# Side-chain chemistry at the interface of an antibody Fv and a putative bacterial transcriptional regulator

A surface that mixes charged and nonpolar groups poses a double problem: a binder must cover the nonpolar parts while replacing the hydrogen bonds that buried polar groups would otherwise make with water. The target, a putative transcriptional regulator from bacteria, presents such a surface across its helices and loops.

Target sequence: MNHPKGRWRAEMPKRRDTVEQDNDDKPVAAERLIFAKNFRKARIAAKLSQRDVRDKTGFAQSWVSEIETGKMAITIDNMAKLAHCVDVPLWQLLVPS

Starting antibody Fv: VH: EVQLQQSGPELVKPGASVKMSCKASGYTNAFNYDHWVKQKPGQGLEWIGYIAADFGLLKYNEKFKGKATLTSDKSSSTAYMELSSLTSEDSAVYYCARSYSIIYWGQGTLVTVSA VL: DIVMTQSPATLSVTPGDRVSLSCRASQSVYDYLHWYRQKSHESPRLLIKYASWRESGIPSRFSGSGSGSDFTLSINSVEPEDVGVYYCQNNALFTATFGSGTKLEIK

Every structure and outcome here is a computational prediction, unconfirmed by experiment. Binder residues are marked HC (heavy chain) or LC (light chain), and unmarked residues belong to the target. Numbering is sequential along each chain and follows no antibody scheme.

Initially, HC Phe31 lies against a patch that includes Val88 and Leu93, the third HC loop surrounds Asp87, and LC side chains gather around His84. Each variant is built on and compared with the baseline, the best design up to that point.

## HC G26F + F31L

Think of HC G26F + F31L as a downgrade to predicted binding. HC Phe31 contacts Asn38, Lys41, Ala42, Val88 and Leu93, whereas leucine reaches only Val88 and probably underfills the patch. HC Phe26 finds no stable partner, and HC Phe55 loses Val95.

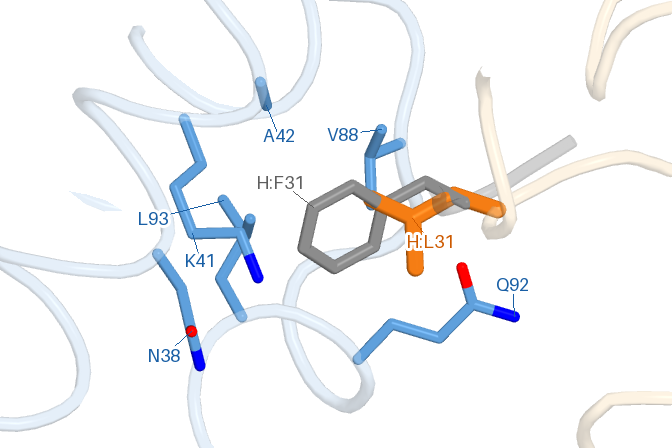
HC F31L beside Lys41, Ala42, Val88 and Leu93, with the old side chain gray, the new one orange and target residues blue. Only one of the repeated predictions is pictured each time, with dashes for its possible hydrogen bonds; the description keeps to bonds found in a majority of the models.

## HC S99L + Y100W + LC W53T

Modeling suggests that, with HC S99L + Y100W + LC W53T, the binder loses much of its affinity. HC Leu99 puts hydrocarbon against Asp87 where serine supplies a hydrogen bond. LC Thr53 gives up the tryptophan's coverage of Thr57, Lys81, His84 and Cys85. These losses are the likelier causes, since HC Trp100 retains the tyrosine's contacts.

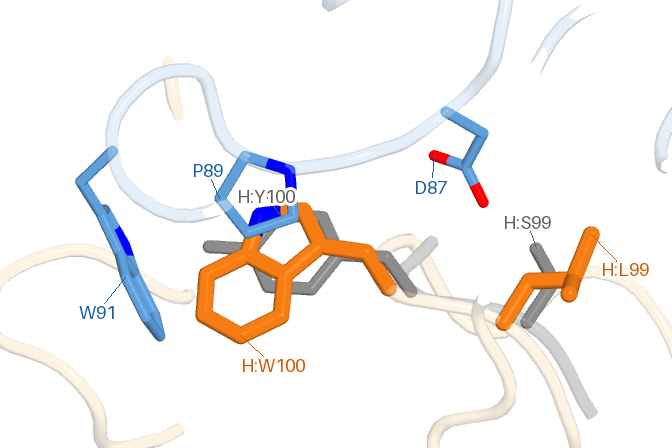
HC Y100W + S99L near Asp87, Pro89 and Trp91.

## HC S99T + Y100W

Predicted binding after HC S99T + Y100W is reduced. Both positions keep their hydrogen bonds to Asp87, so their own contacts do not explain the decline. Elsewhere, packing is lost between HC Tyr33 and Gln92 and between HC Phe55 and Val95.

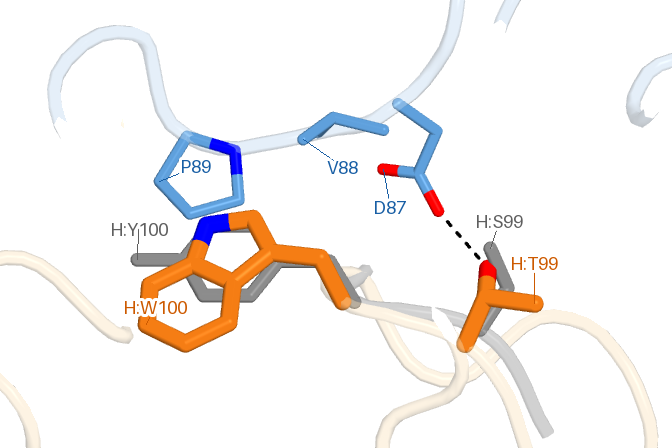
HC Y100W + S99T beside Asp87, Val88 and Pro89.

## HC Y100M + LC Y50E

The thing to know about HC Y100M + LC Y50E is that it greatly weakens the modeled interaction. No reliable binding arrangement emerges. LC Tyr50 normally hydrogen-bonds to Asp87, which a glutamate would plausibly repel, and methionine removes the HC ring that rests on Asp87 and Pro89.

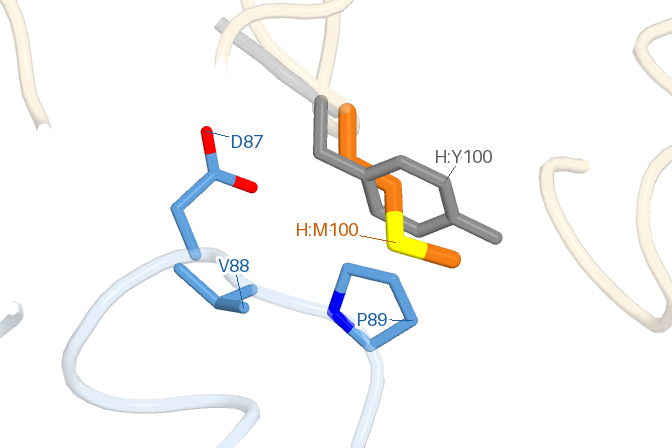
HC Y100M with Asp87, Val88 and Pro89.

## HC G26D + Y33F

The binder is changed by HC G26D + Y33F, and severe impairment of predicted binding follows. Its placement on the target becomes uncertain. HC Gly26 only grazes Lys47, whereas HC Tyr33 hydrogen-bonds to Gln92, so the missing hydroxyl is the more obvious suspect, although the new charge may contribute.

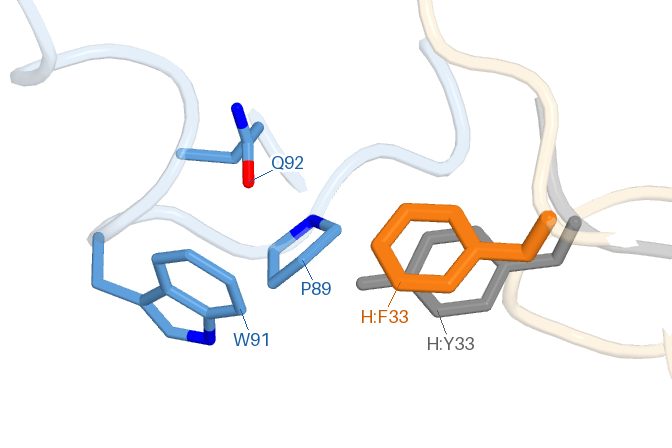
HC Y33F near Pro89, Trp91 and Gln92.

## HC N29K + Y100D

HC N29K + Y100D amounts to a large downgrade in computed binding. The complex is too uncertain for new contacts to be read. HC Asn29 has little contact to lose, but aspartate at HC 100 removes a ring from Pro89 and probably brings like charge close to Asp87.

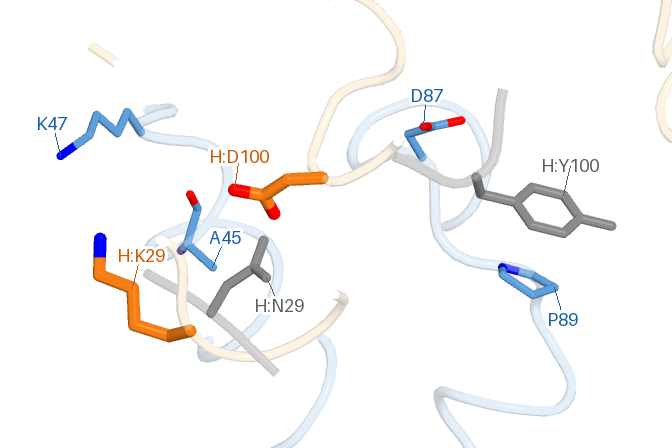
HC Y100D + N29K, superimposed on the baseline pose, with Ala45, Lys47, Asp87 and Pro89.

## LC Y50L + W53F

Modeling suggests that LC Y50L + W53F costs the binder a great deal of affinity. No dependable pose is found. Leucine cannot reproduce the hydrogen bond from LC Tyr50 to Asp87, and phenylalanine presumably spans less of the surface around His84 than LC Trp53 does.

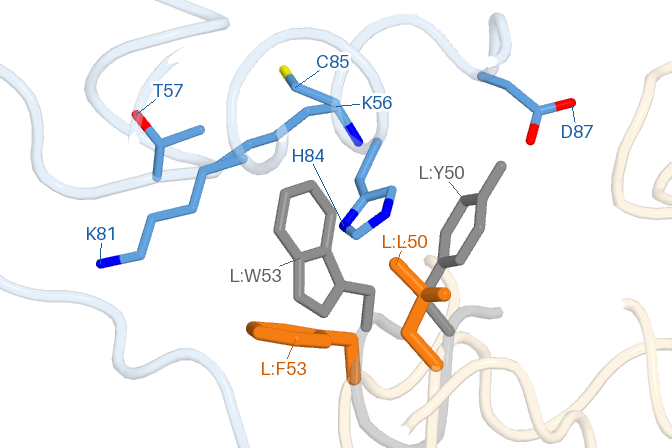
LC W53F + Y50L facing Thr57, Lys81, His84, Cys85 and Asp87.

## HC G26Q + LC Y50T

After HC G26Q + LC Y50T, binding is expected to fall. HC Gln26, like glycine, only brushes Lys47. LC Thr50 still meets His84 but loses the hydrogen bond to Asp87, probably because its hydroxyl has a shorter reach. A new bond from LC Lys49 to the His84 backbone apparently does not compensate.

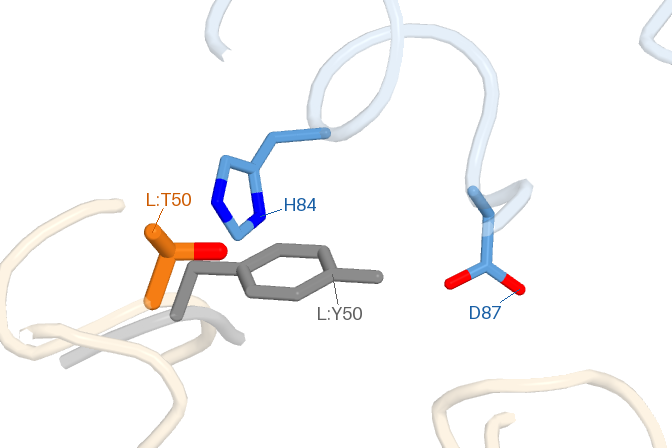
LC Y50T beside His84 and Asp87.

## HC F55E + LC D31S

The main point about HC F55E + LC D31S is that it sharply weakens the predicted interaction. The Fv cannot be placed with confidence. Glutamate introduces charge where HC Phe55 covers Gln92 and Val95, and serine replaces an LC aspartate that hydrogen-bonds to His84. Either change could be responsible.

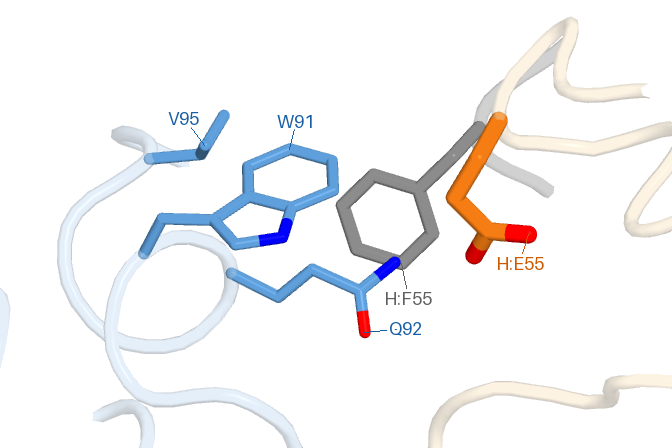
HC F55E near Trp91, Gln92 and Val95.

## HC G26W + Y100W

When the binder receives HC G26W + Y100W, predicted binding is enhanced, and this variant becomes the baseline. HC Trp26 rests against Lys47, whose long side chain suits a broad ring. HC Trp100 keeps its backbone hydrogen bond to Asp87 and its packing with Asp87 and Pro89, and extends to Trp91. Neither mutation can be credited alone.

The packing lost with HC S99T + Y100W is lost here too, which suggests that it does not by itself account for that earlier decline.

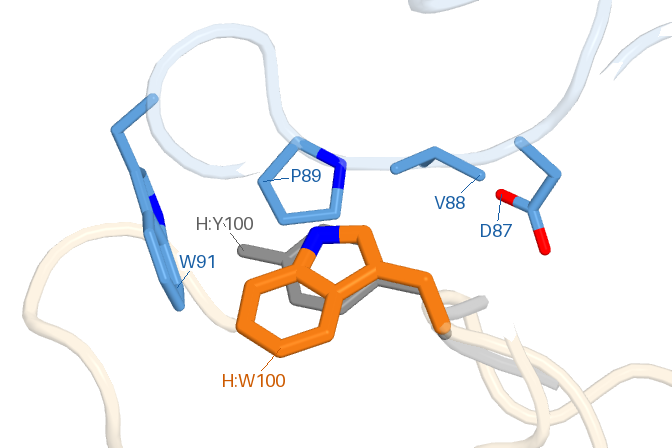
HC Y100W with Asp87, Val88, Pro89 and Trp91.

## HC A53P + S99T + LC D31S

Think of HC A53P + S99T + LC D31S as a major downgrade to modeled binding. LC Ser31 loses the aspartate's hydrogen bond and packing with His84, the clearest change. HC Thr99 still bonds to Asp87 and HC Pro53 makes no lasting contact, although branching or backbone stiffness could carry hidden costs.

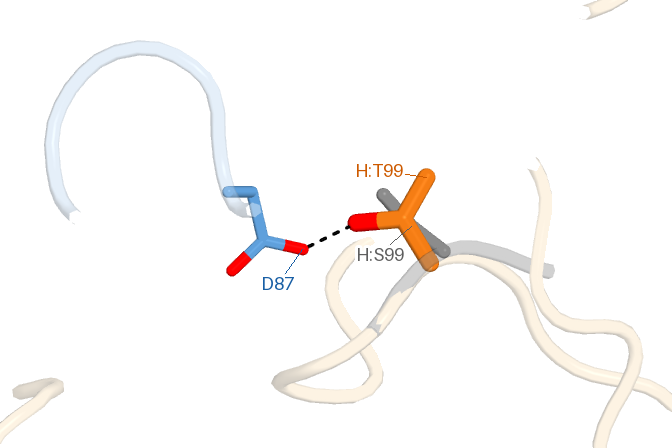
HC S99T beside Asp87.

## HC N29S + LC Y32R

Modeling suggests that, with HC N29S + LC Y32R, the binder gains affinity, and both mutations join the baseline. The contacts do not explain the gain. Neither residue at HC 29 engages the target steadily, and LC Arg32 only skims His84, against which the tyrosine packs.

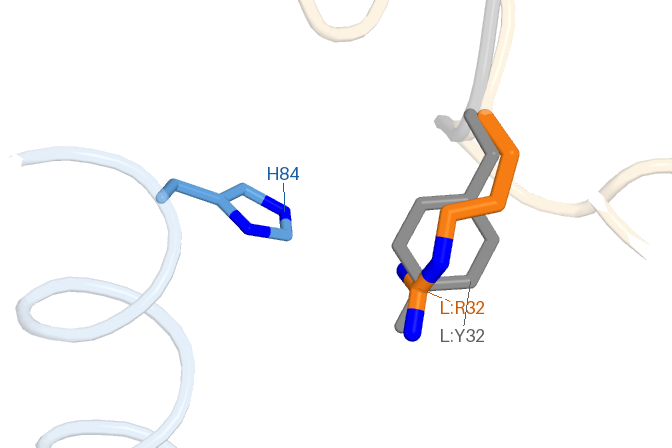
LC Y32R next to His84.

## HC A30P + Y33R + I103A

Computed binding after HC A30P + Y33R + I103A is greatly reduced. HC Arg33 preserves a hydrogen bond to Gln92, but HC Ala103 scarcely reaches Asp87, and HC Trp100 loses its backbone bond to that residue and its contact with Trp91. New contacts with Ala46 suggest that proline also rearranges the first HC loop.

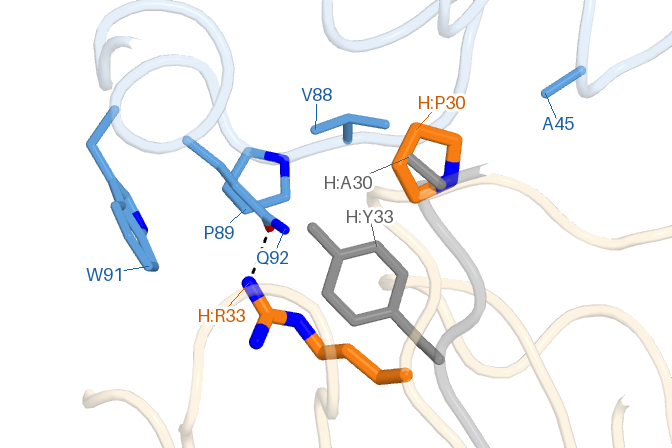
HC Y33R + A30P near Ala45, Pro89 and Gln92.

## HC Y33F + LC Y50F

What matters about HC Y33F + LC Y50F is that it greatly weakens the predicted interaction. The rings still pack, HC Phe33 on Pro89 and LC Phe50 on His84, but the hydrogen bonds to Gln92 and Asp87 disappear, and HC Trp100 leaves Trp91. Because only hydroxyls are removed, at least one of them appears important.

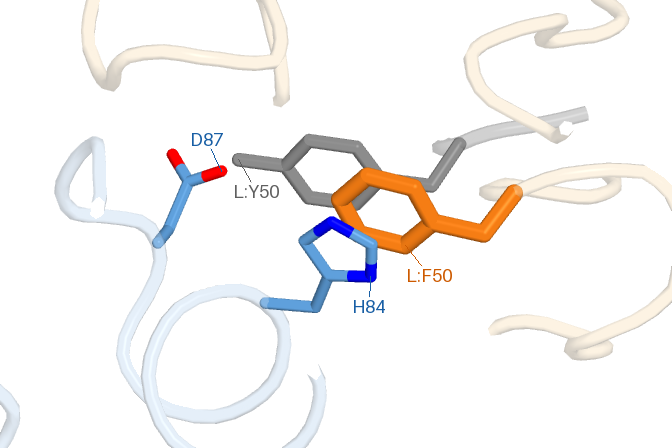
LC Y50F with His84 and Asp87.

## HC A30E + LC K49N + S52T

The binder is changed by HC A30E + LC K49N + S52T, and predicted binding improves, so all three mutations enter the baseline. Where HC Ala30 merely grazes Ala45, glutamate forms a salt bridge with Lys41. This charge pairing is the likeliest source of the gain, though it is not tested alone. LC Asn49, in the framework, has only marginal contact with Asp87, and LC Thr52 has no persistent partner.

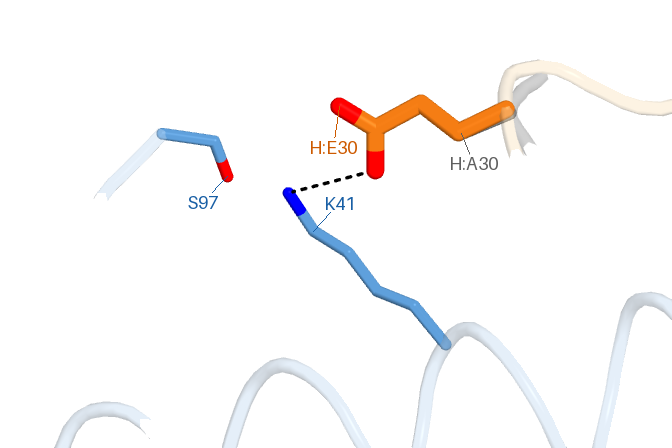
HC A30E near Lys41 and Ser97.

## HC F55Y + LC D31S

HC F55Y + LC D31S can be read as a downgrade to expected binding. HC Tyr55 packs against Gln92 as phenylalanine does, while LC Ser31 again fails to hydrogen-bond to His84, the probable weakness. HC Tyr33 gains packing, but HC Thr28 and HC Phe31 lose Ala45, and HC Trp100 loses Trp91.

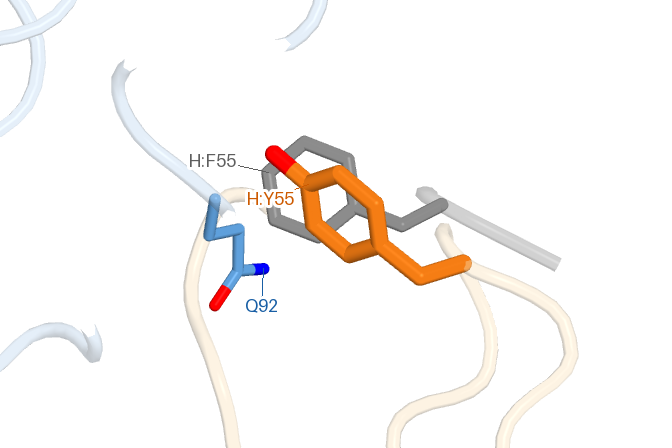
HC F55Y beside Gln92.

## HC F55S + S101Y

Modeling indicates a large loss of affinity with HC F55S + S101Y. HC Ser55 no longer reaches Gln92. HC Tyr101 packs against His84 and Asp87 and keeps its backbone bond, but the side-chain hydrogen bonds from HC 99 and HC 101 to Asp87 vanish. The Fv shifts on the target, perhaps because the ring is too large for the space that serine occupies.

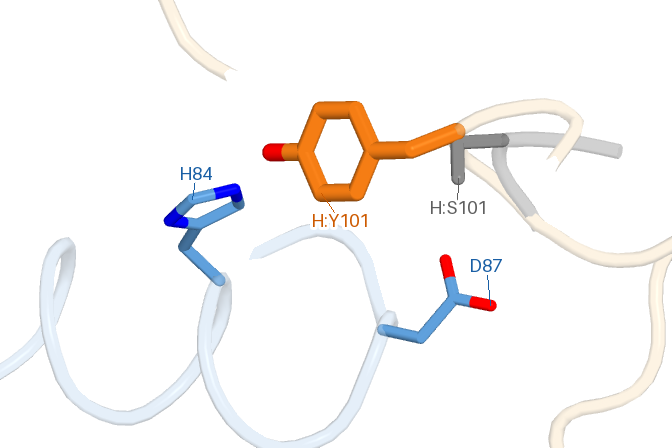
HC S101Y with His84 and Asp87.

## HC G26W + N29S + A30E + Y100W + LC Y32R + K49N + S52T

These accumulated mutations define the best design overall. Its interface is modeled with confidence, and its predicted binding is far better than that of the starting Fv.

Final sequence: VH: EVQLQQSGPELVKPGASVKMSCKASWYTSEFNYDHWVKQKPGQGLEWIGYIAADFGLLKYNEKFKGKATLTSDKSSSTAYMELSSLTSEDSAVYYCARSWSIIYWGQGTLVTVSA VL: DIVMTQSPATLSVTPGDRVSLSCRASQSVYDRLHWYRQKSHESPRLLINYATWRESGIPSRFSGSGSGSDFTLSINSVEPEDVGVYYCQNNALFTATFGSGTKLEIK

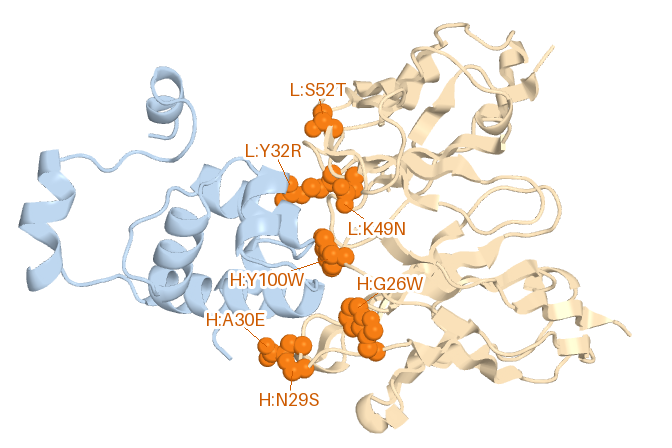
The final complex, with the target pale blue, the binder pale orange and side chains that differ from the start as orange spheres.

## What the predictions favor

The predictions favor a binder that surrounds Asp87 with neutral hydrogen-bond donors: small serines at HC 99 and HC 101, the backbone of HC 100 and HC 101, and the far-reaching hydroxyl of LC Tyr50, with HC Ile103 packed alongside. They also favor keeping HC Tyr33 bonded to Gln92 and LC Asp31 bonded to His84.

Around this polar center, broad aromatic side chains are preferred: HC Phe31 at Val88 and Leu93, HC Trp100 at Pro89 and Trp91, HC Phe55 at Gln92, and LC Trp53 across Thr57, Lys81, His84 and Cys85. The target's lysines offer further contacts, with HC Trp26 against Lys47 and HC Glu30 paired with Lys41. LC 32 does not appear to need its ring.

Because every variant combines mutations, these preferences remain inferences. Within that limit, the predictions argue against placing acidic groups beside Asp87, enlarging the serines that bond to it, removing the tyrosine hydroxyls at HC 33 and LC 50, and shrinking the aromatic side chains at HC 31, HC 55 and LC 53.